# Tuning a minibinder against a DUF952 protein

The target is a DUF952 domain-containing protein from Bacteroidota.

Target sequence: MMLLHHIVTPEWWAKFEGLSHYESETLAQETFIHFSTPEQVEGTLNRFFVGVPRLILLHINQDLLEAELKFESAGDHGVFPHLYGKLNMSAVTQVEVIQPDTDGIWKR

Starting minibinder: MKRKEKEEVYREIKEYIGKYLRELDPDGFLSFLDEVEKRLPEYSDVIEEAKRAVRIVKKISDEEEFQSKLAIVGARFFMRFYLKLFSEPDEDQ

Here is the predicted structure of the unmutated complex.
């Protein structure tokens, strides 16, 4: 199984519970959904989700994705998976609630 | 801006805004955004969007909703600022 992740707020995720497809908040603006590999999750969390008390981490089976997945450079910070279209819920294998430690640091 | 300078600017922004988010201090957040905008006026589009969002969140009376929404505004600002900062070519690279 080729495991990928998507980080989303509980408030935004709740809008899509029970639907067949998910859209990130920025999909319309950016044309793709941001994913992370397992190795990229901790860095992404600590870079962008400072001060956030709780998030949803989606577990995604890459092999089940309907839309086109591209691994693209985000400047000098590595190559990140981008999904060009909506995320079919059938590719989501786990919905994980995550929280930082008591110092506000995300650990994976 | 050189790569090292971009990294230091971003570290400072995380430190200060992270503090205001943990303290649930939207006025501190707004004040800091004003200071960043003065020093980096080319980032006004990202900064003004964040200010508008913080002002909306300030009006939320439910404490749990306020805390959650303020953190979400912060995270969105970090992502947009980071992408703009690091999408520009580095000087002397």
């Amino acid at each position: 199984m080729m495991l990928l992740h998507h980080i989303v707020t509980p408030e935004w995720w709740a809008k899509f519970e029970g639907l067949s497809h998910y859209e990130s908040e920025t999909l319309a603006q950016e044309t793709f959904i941001h994913f992370s590999t397992p190795e990229q999750v901790e860095g992404t969390l600590n870079r962008f989700f400072v001060g956030v008390p709780r998030l949803i981490l989606l577990h995604i089976n890459q092999d089940l994705l309907e839309a086109e997945l591209k691994f693209e450079s985000a400047g000098d910070h590595g190559v990140f998976p981008h999904l060009y279209g909506k995320l079919n819920m059938s590719a989501v294998t786990q919905v994980e609630v995550i929280q930082p430690d008591t110092d506000g640091i995300w650990k994976r | 801006m050189k790569r090292k300078e971009k990294e230091e600017v971003y570290r400072e922004i995380k430190e200060y805004i992270g503090k205001y988010l943990r303290e649930l201090d939207p006025d501190g957040f707004l004040s800091f955004l004003d200071e960043v905008e003065k020093r980096l006026p080319e980032y006004s589009d990202v900064i003004e969007e964040a200010k508008r969002a913080v002002r909306i969140v300030k009006k939320i009376s439910d404490e749990e909703e306020f805390q959650s929404k303020l953190a979400i505004v912060g995270a969105r600002f970090f992502m947009r600022f980071y992408l703009k900062l690091f999408s520009e070519p580095d000087e002397d690279q």

All structures and binding effects here come from computation, not from measurement.

## Helix 4 and its target neighbours

In the starting design, our first template, binder Ala71 rests against target Val52, and binder Arg76 hydrogen-bonds to target Gln29. Do A71K and R76L together rate as positive, negative or null for affinity?

Result: Strongly negative, by prediction. The variant cannot be placed reliably on the target. Lysine may be too long or too polar beside the valine, and leucine cannot make arginine's hydrogen bond, so either edit could be responsible.

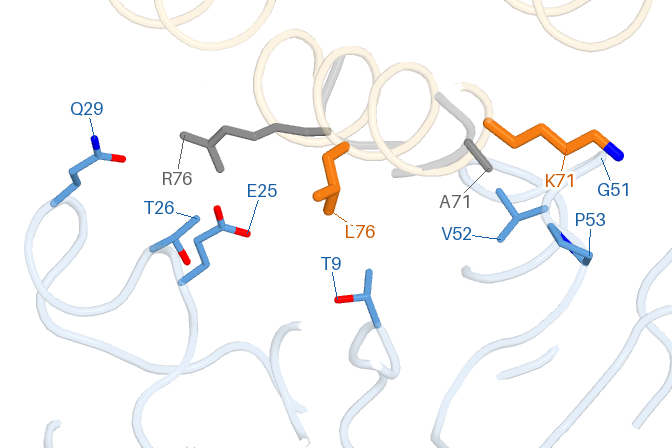
A71K and R76L near target Gln29 and Val52, with old side chains in gray, new ones in orange and target residues in blue. These views use one predicted model apiece and draw its polar contacts as dashes; only those that persist from model to model count as bonds in the text.

Binder Lys69 only grazes target Glu11, while binder Tyr82 lies against target Arg47, Phe48 and His77, hydrogen-bonding to the arginine and histidine. Is the K69R, Y82K variant predicted to strengthen or weaken binding?

Result: Predicted to weaken it. The binder sits differently, with its Arg69 bonded to the backbone of target Asn46 and its Lys82 lacking a lasting partner. A positive charge may be unwelcome beside target Arg47, though the effects of the two edits cannot be separated.

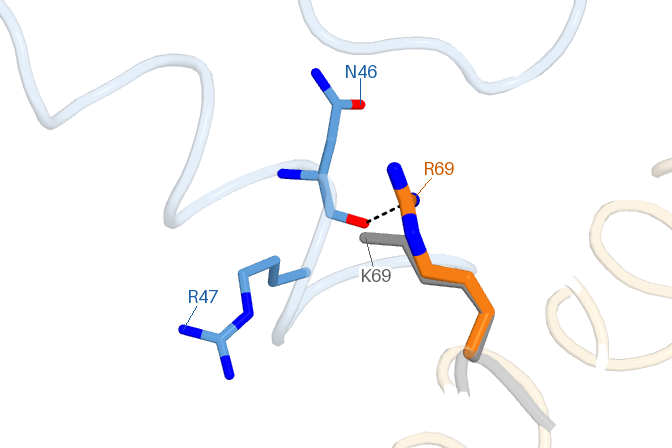
K69R near target Asn46 and Arg47, with the template overlaid on the variant's pose.

A71I enlarges the binder alanine that touches target Val52. How does this variant bind compared with the template?

Result: It is predicted to bind far more weakly. No convincing complex forms in the model. Isoleucine is chemically a good partner for valine, so the likely problem is size: a branched side chain may not fit where a methyl group does.

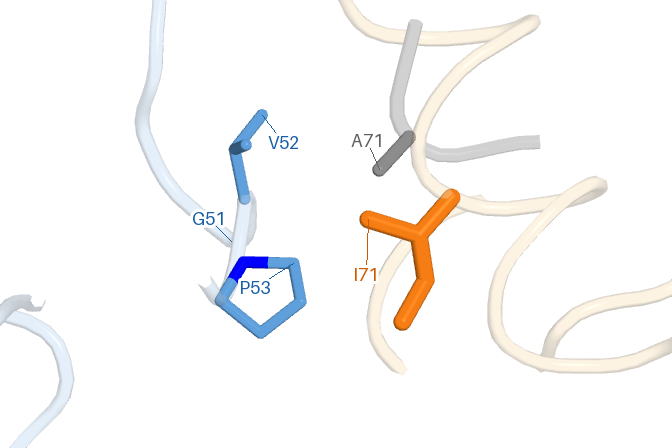
A71I beside target Gly51, Val52 and Pro53.

## Helices 1 and 4 around the target's Arg47 to Val52 stretch

Binder Ile17, on helix 1, has no regular contact with the target. What would you expect if I17V were applied?

Result: Expect stronger binding, probably. Binder Val17 has no regular target contact either, and binder Lys14 stops leaning on target Arg47. The contacts do not explain the gain. I17V becomes part of the template.

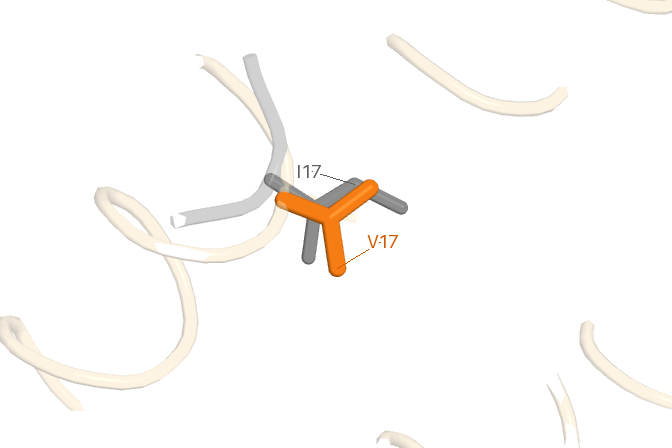
I17V, with no target residue near enough to draw.

Binder Met79 nestles against target His34 and Phe48. Would M79Q disrupt binding?

Result: Yes, predicted binding is weaker. The glutamine still touches target Phe48 and now hydrogen-bonds to target His34. Burying an amide means stripping water from it, and the new bond may not repay that cost or replace methionine's nonpolar fit against the rings.

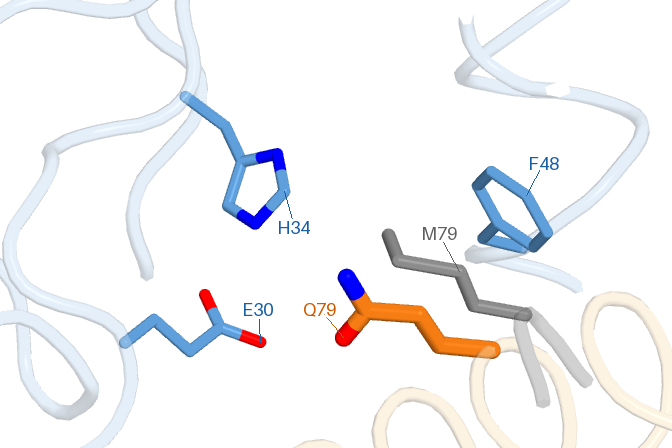
M79Q with target Glu30, His34 and Phe48.

Binder Phe78 lies against target Phe48 and Val50. Binder Tyr82 touches target Arg47, Phe48 and His77, with a hydrogen bond to the arginine. Is F78L plus Y82M positive, negative or null for affinity?

Result: Negative, and the predicted loss is large. The model finds no dependable binding arrangement. Removing both rings at once may leave too little support around target Phe48, but this variant cannot say what either edit does alone.

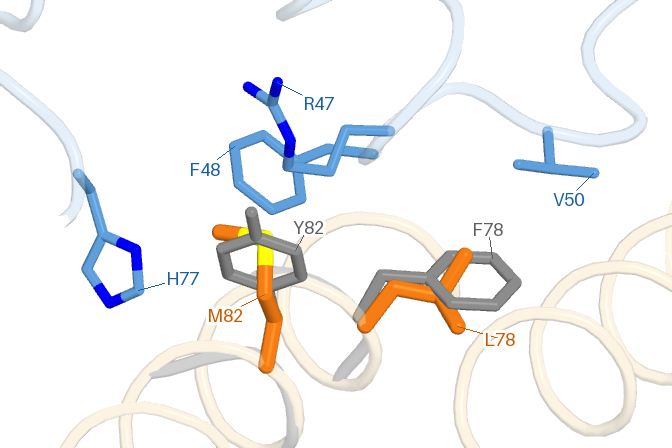
F78L and Y82M overlaid on the template's pose, with target Arg47, Phe48, Val50 and His77.

Binder Tyr10 lies along target Arg47 and hydrogen-bonds to its backbone, while binder Leu21 covers target Gly51. Are Y10D and L21K together predicted to strengthen or weaken binding?

Result: Predicted to weaken it greatly. The binder's position becomes uncertain. Both edits put a charge where a largely nonpolar side chain meets the target, and aspartate is probably too short to reach tyrosine's backbone partner. Either change might loosen helix 1.

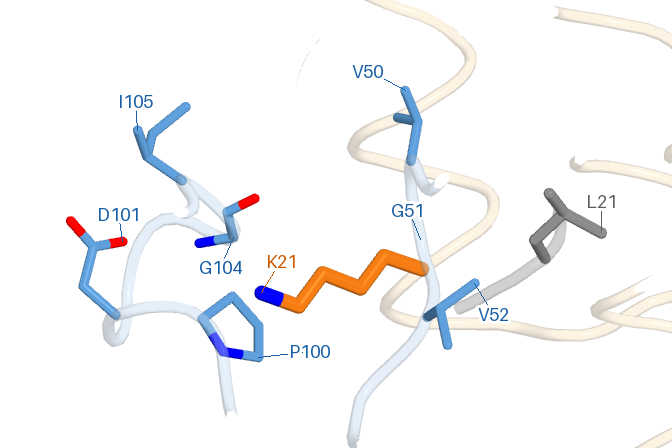
L21K from the paired variant, overlaid on the template's pose near target Val50, Gly51 and Val52.

Now take L21K alone, replacing the binder leucine over target Gly51 and keeping binder Tyr10. How does binding compare with the template's?

Result: It is much weaker in the model. Again no trustworthy complex emerges, so L21K is sufficient for a large loss. Glycine has no side chain, which lets leucine lie close to the target backbone. Lysine, whose charged tip prefers water, probably makes a poor cover for that surface.

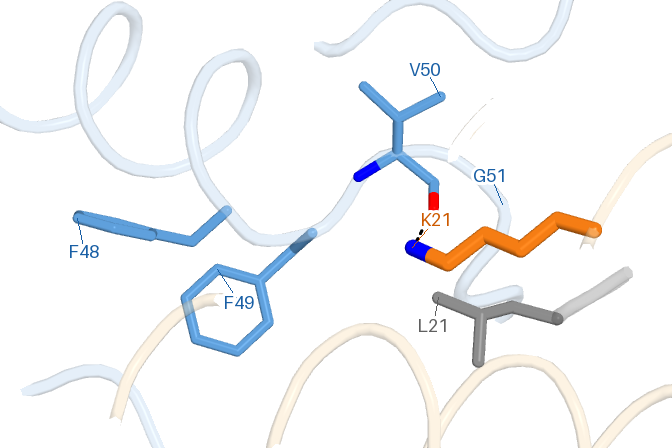
L21K with target Phe48, Phe49, Val50 and Gly51.

Binder Tyr10 holds target Arg47 through close contact and a backbone hydrogen bond, and binder Ala75 sits against target Phe49. What would you expect from Y10I with A75I?

Result: Expect far weaker binding. The variant has no reliable docking position. Isoleucine lacks the hydroxyl that bonds from position 10, and it may crowd the target from position 75. The share of each is unknown.

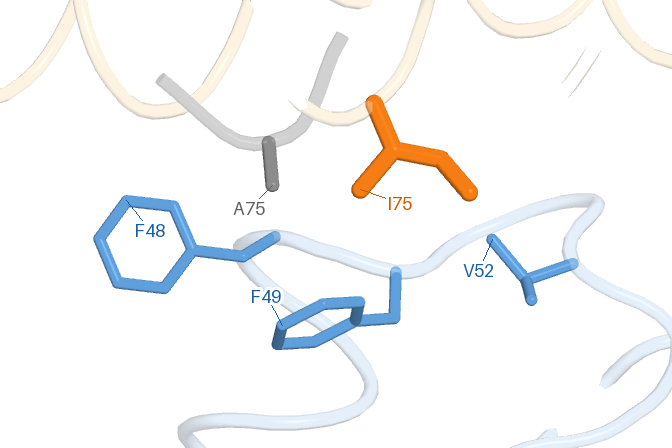
A75I with target Phe48, Phe49 and Val52.

Y82H puts a smaller ring in place of the binder tyrosine that bonds to target Arg47 and also touches target Phe48 and His77. Would it disrupt binding?

Result: No, predicted binding looks about the same. However, the binder adopts another pose, in which its His82 keeps no consistent target contact. The tie therefore does not show that histidine can do tyrosine's job, and the template keeps Tyr82.

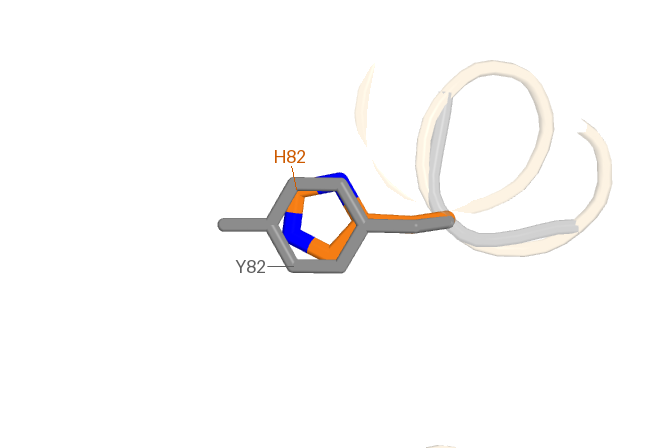
Y82H, with the template overlaid on the variant's pose and no target residue in range.

A75K swaps the small binder alanine facing target Phe49 for a long, charged side chain. Does it rate as positive, negative or null for affinity?

Result: Null, most likely, going by the prediction. The binder repositions, leaving its Lys75 without a regular target partner. The alternative arrangement may spare the lysine from burial, though the contacts do not explain why it fares equally well. The template keeps Ala75.

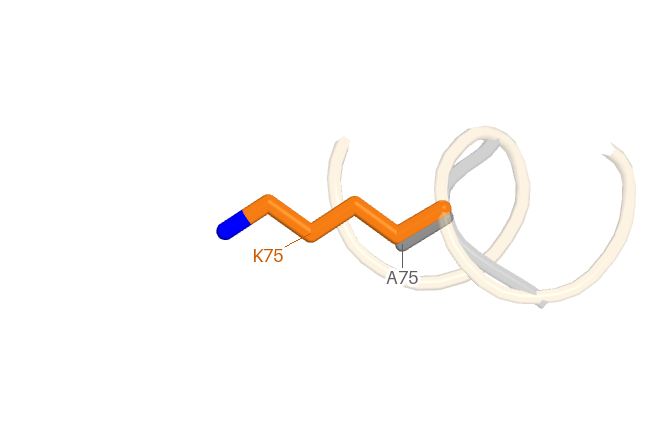
A75K, with the template superimposed on the variant's pose and no target residue close enough to show.

## The target's acidic patch at Glu11 and Glu25

Binder Ser68 hydrogen-bonds to target Thr9 and Glu11 and sits snugly against the glutamate. Is S68H predicted to strengthen or weaken binding?

Result: Predicted to weaken it sharply. The histidine only skims target Glu11, and the hydrogen bonds are gone. Elsewhere, binder Tyr10, Ile72 and Met79 lose their packing against target Arg47, Glu25 and His34, respectively. The ring probably needs more room than the site offers, disturbing the wider interface.

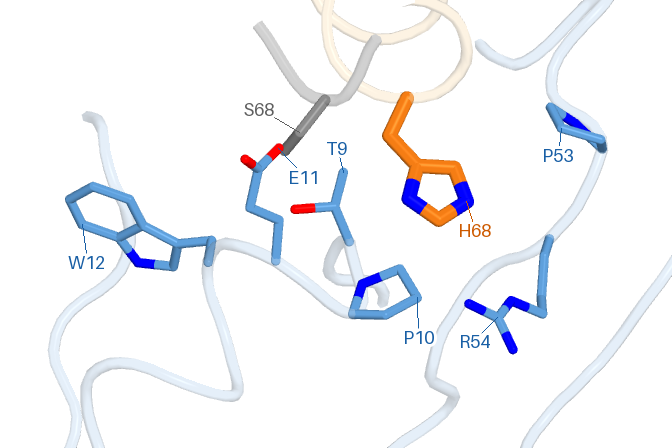
S68H with target Thr9, Pro10, Glu11 and Trp12.

In the current template, binder Lys69 leans on target Glu25 and forms a salt bridge with it, while binder Ile72 touches target Thr9 and Glu25. How does a variant with K69R and I72S compare?

Result: It is predicted to bind far more tightly. Binder Arg69 forms salt bridges with target Glu11 and Glu25, despite the nearby positive charge of target Lys15, and binder Ser72 hydrogen-bonds to target Glu25. Arginine's broad charged group and serine's hydroxyl plausibly both suit this acidic surface. Neither edit can be credited alone, and both join the template.

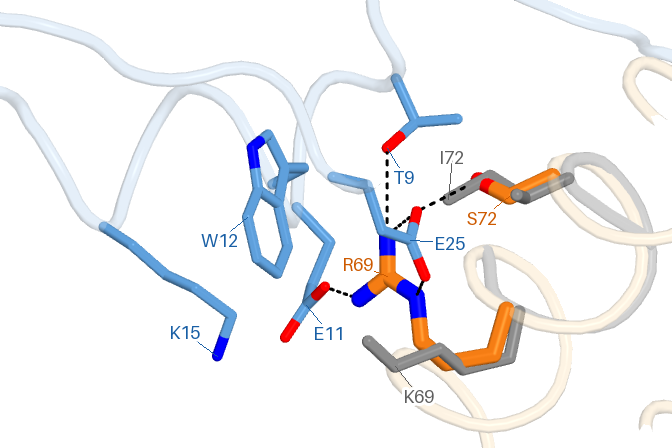
K69R and I72S with target Thr9, Glu11, Lys15 and Glu25.

Binder Ser72 now bonds to target Glu25, and binder Ala75 still meets target Phe49. What would you expect from S72M combined with A75P?

Result: Expect much weaker binding. Binder Met72 touches target Thr9 and Glu11, and binder Pro75 touches target Phe49 and Val52, but the serine's bond is lost. So are the bond from binder Ser68 to target Thr9 and the packing of binder Tyr10 and Arg22 against target Arg47 and Gly51, respectively. Proline may distort helix 4, methionine may crowd the polar patch, or both.

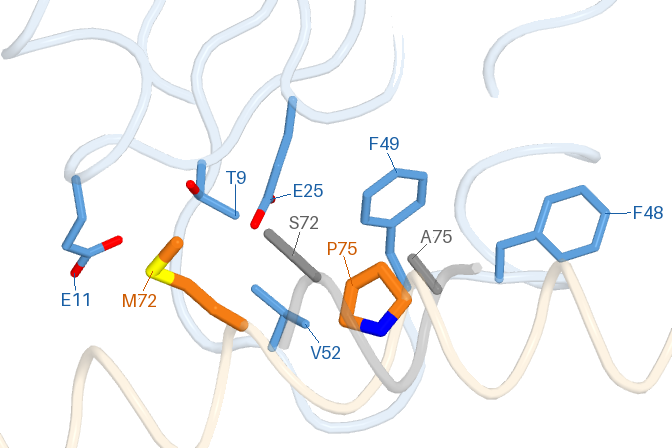
S72M and A75P with target Thr9, Glu11, Glu25, Phe49 and Val52.

## Polar side chains on helices 1 and 4

Binder Arg22 lies against target Gly51, as its neighbour Leu21 does. Would R22V disrupt binding?

Result: Yes, severely, according to the model, which cannot settle on a bound position. Valine may be too short to reach the target loop. It also branches close to the backbone, which tends to make a helix less stable.

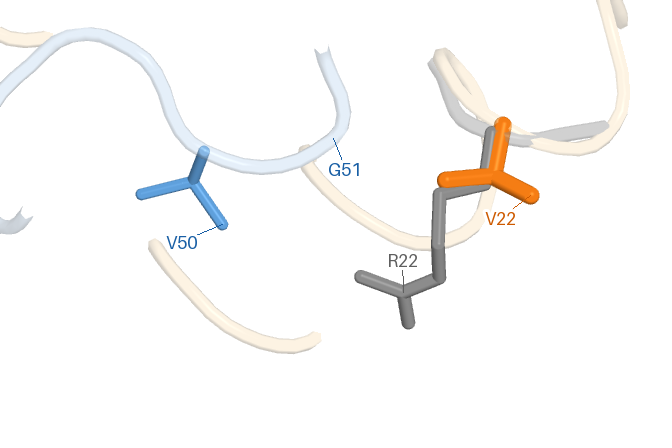
R22V overlaid on the template's pose, beside target Val50 and Gly51.

S72G removes the binder side chain that hydrogen-bonds to target Glu25. Is it positive, negative or null for affinity?

Result: Negative, the prediction says. The binder takes up a different position, where its Gly72 just brushes target Arg47 and Phe48. Loss of the hydroxyl is a likely cause, and glycine's flexibility may also loosen the helix.

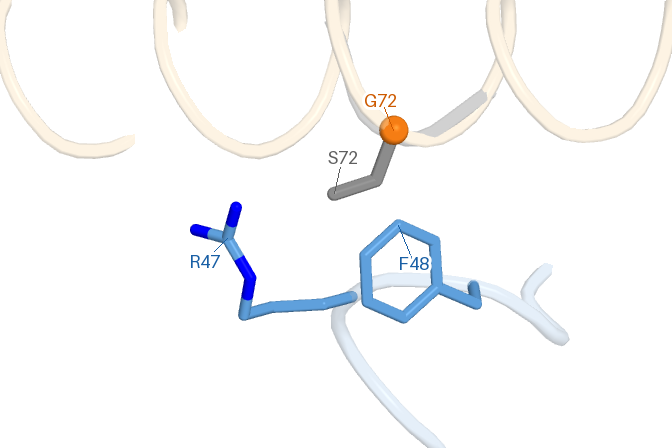
S72G near target Arg47 and Phe48, with the template overlaid on the variant's pose.

Binder Glu65 makes only glancing contact with target Glu11. Is E65D, which keeps the charge and shortens the side chain by a carbon, predicted to strengthen or weaken binding?

Result: Predicted to weaken it by a wide margin. The pose changes, and binder Asp65 has no persistent target contact. So faint an original contact does not explain the loss. One possibility is that aspartate supports the helix less well than glutamate.

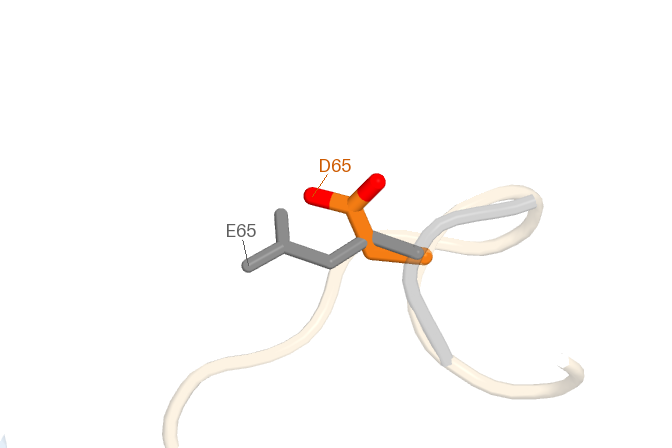
E65D, with the template overlaid on the variant's pose and no target residue within drawing distance.

S68D places an acid where the binder's serine hydrogen-bonds to target Thr9 and Glu11. How does this variant bind relative to the template?

Result: Far more weakly, as modelled. The binder shifts to an arrangement in which its Asp68 forms a salt bridge with target Arg47. Repulsion from target Glu11 probably disfavors the original site. Together with S68H, this suggests that the position needs a small, neutral hydrogen-bond donor.

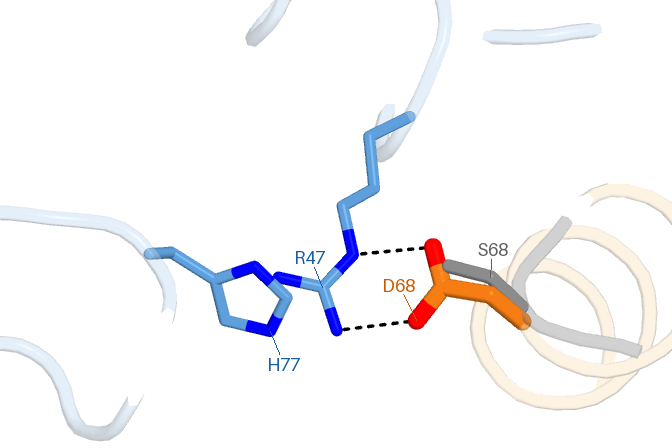
S68D near target Arg47 and His77, with the template superimposed on the variant's pose.

## The surface around target Phe48

Binder Phe78 presses against target Phe48 and Val50. What would you expect from F78L alone, with binder Tyr82 left in place?

Result: Expect stronger binding, probably. The leucine keeps the contact with target Phe48 and gives up target Val50. Binder Lys14 gains contact with target Arg47 and a hydrogen bond to the backbone of target Asn46, and binder Glu65 settles against target Glu11. A smaller hydrophobic side chain may let the helices seat more closely. The earlier paired loss may thus stem from Y82M or the combination, although the template has since changed. F78L is kept.

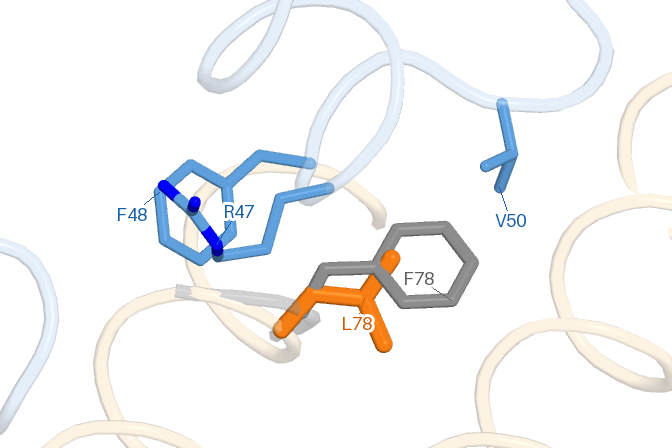
F78L with target Arg47, Phe48 and Val50.

## The whole interface

The best design overall carries I17V, K69R, I72S and F78L. It has a confidently modelled interface and is predicted to bind far better than the starting design.

Final sequence: MKRKEKEEVYREIKEYVGKYLRELDPDGFLSFLDEVEKRLPEYSDVIEEAKRAVRIVKKISDEEEFQSRLASVGARFLMRFYLKLFSEPDEDQ

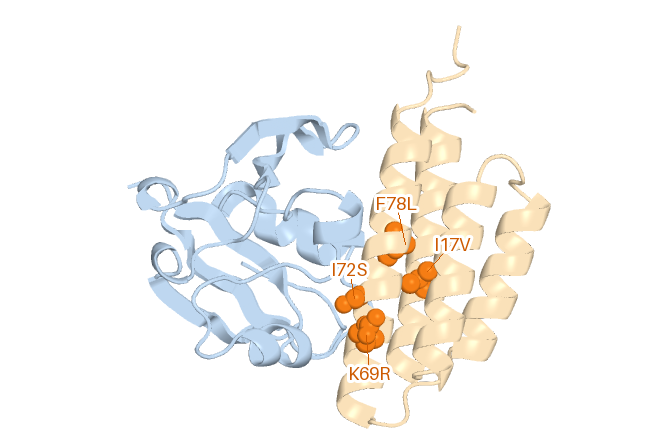
The final complex, with the target in pale blue, the binder in pale orange and side chains that differ from the start as orange spheres.

The predictions favor a close, mostly nonpolar fit along the target's Arg47 to Val52 stretch. On the binder, that means a small Ala71 against target Val52, Ala75 against target Phe49, Leu78 and Met79 against target Phe48, and Leu21 with the long Arg22 over target Gly51. Binder Tyr10 and Tyr82 both lie against target Arg47 and add hydrogen bonds, although Tyr10 is never edited alone. Away from the contacts, valine is preferred to isoleucine at binder position 17.

At the target's Thr9, Glu11 and Glu25, the predictions favor small hydroxyl side chains at binder positions 68 and 72, accompanied by arginine at 69. The final model also has salt bridges from binder Arg3 to target Asp76 and from binder Arg76 to target Glu30.

On the binder, the predictions argue against bulk at 68 or 71, an acid at 68, lysine at 21, valine at 22, glutamine at 79, glycine at 72 and aspartate at 65. Lysine at 75 and histidine at 82 are tolerated only with a changed pose and bring no predicted gain.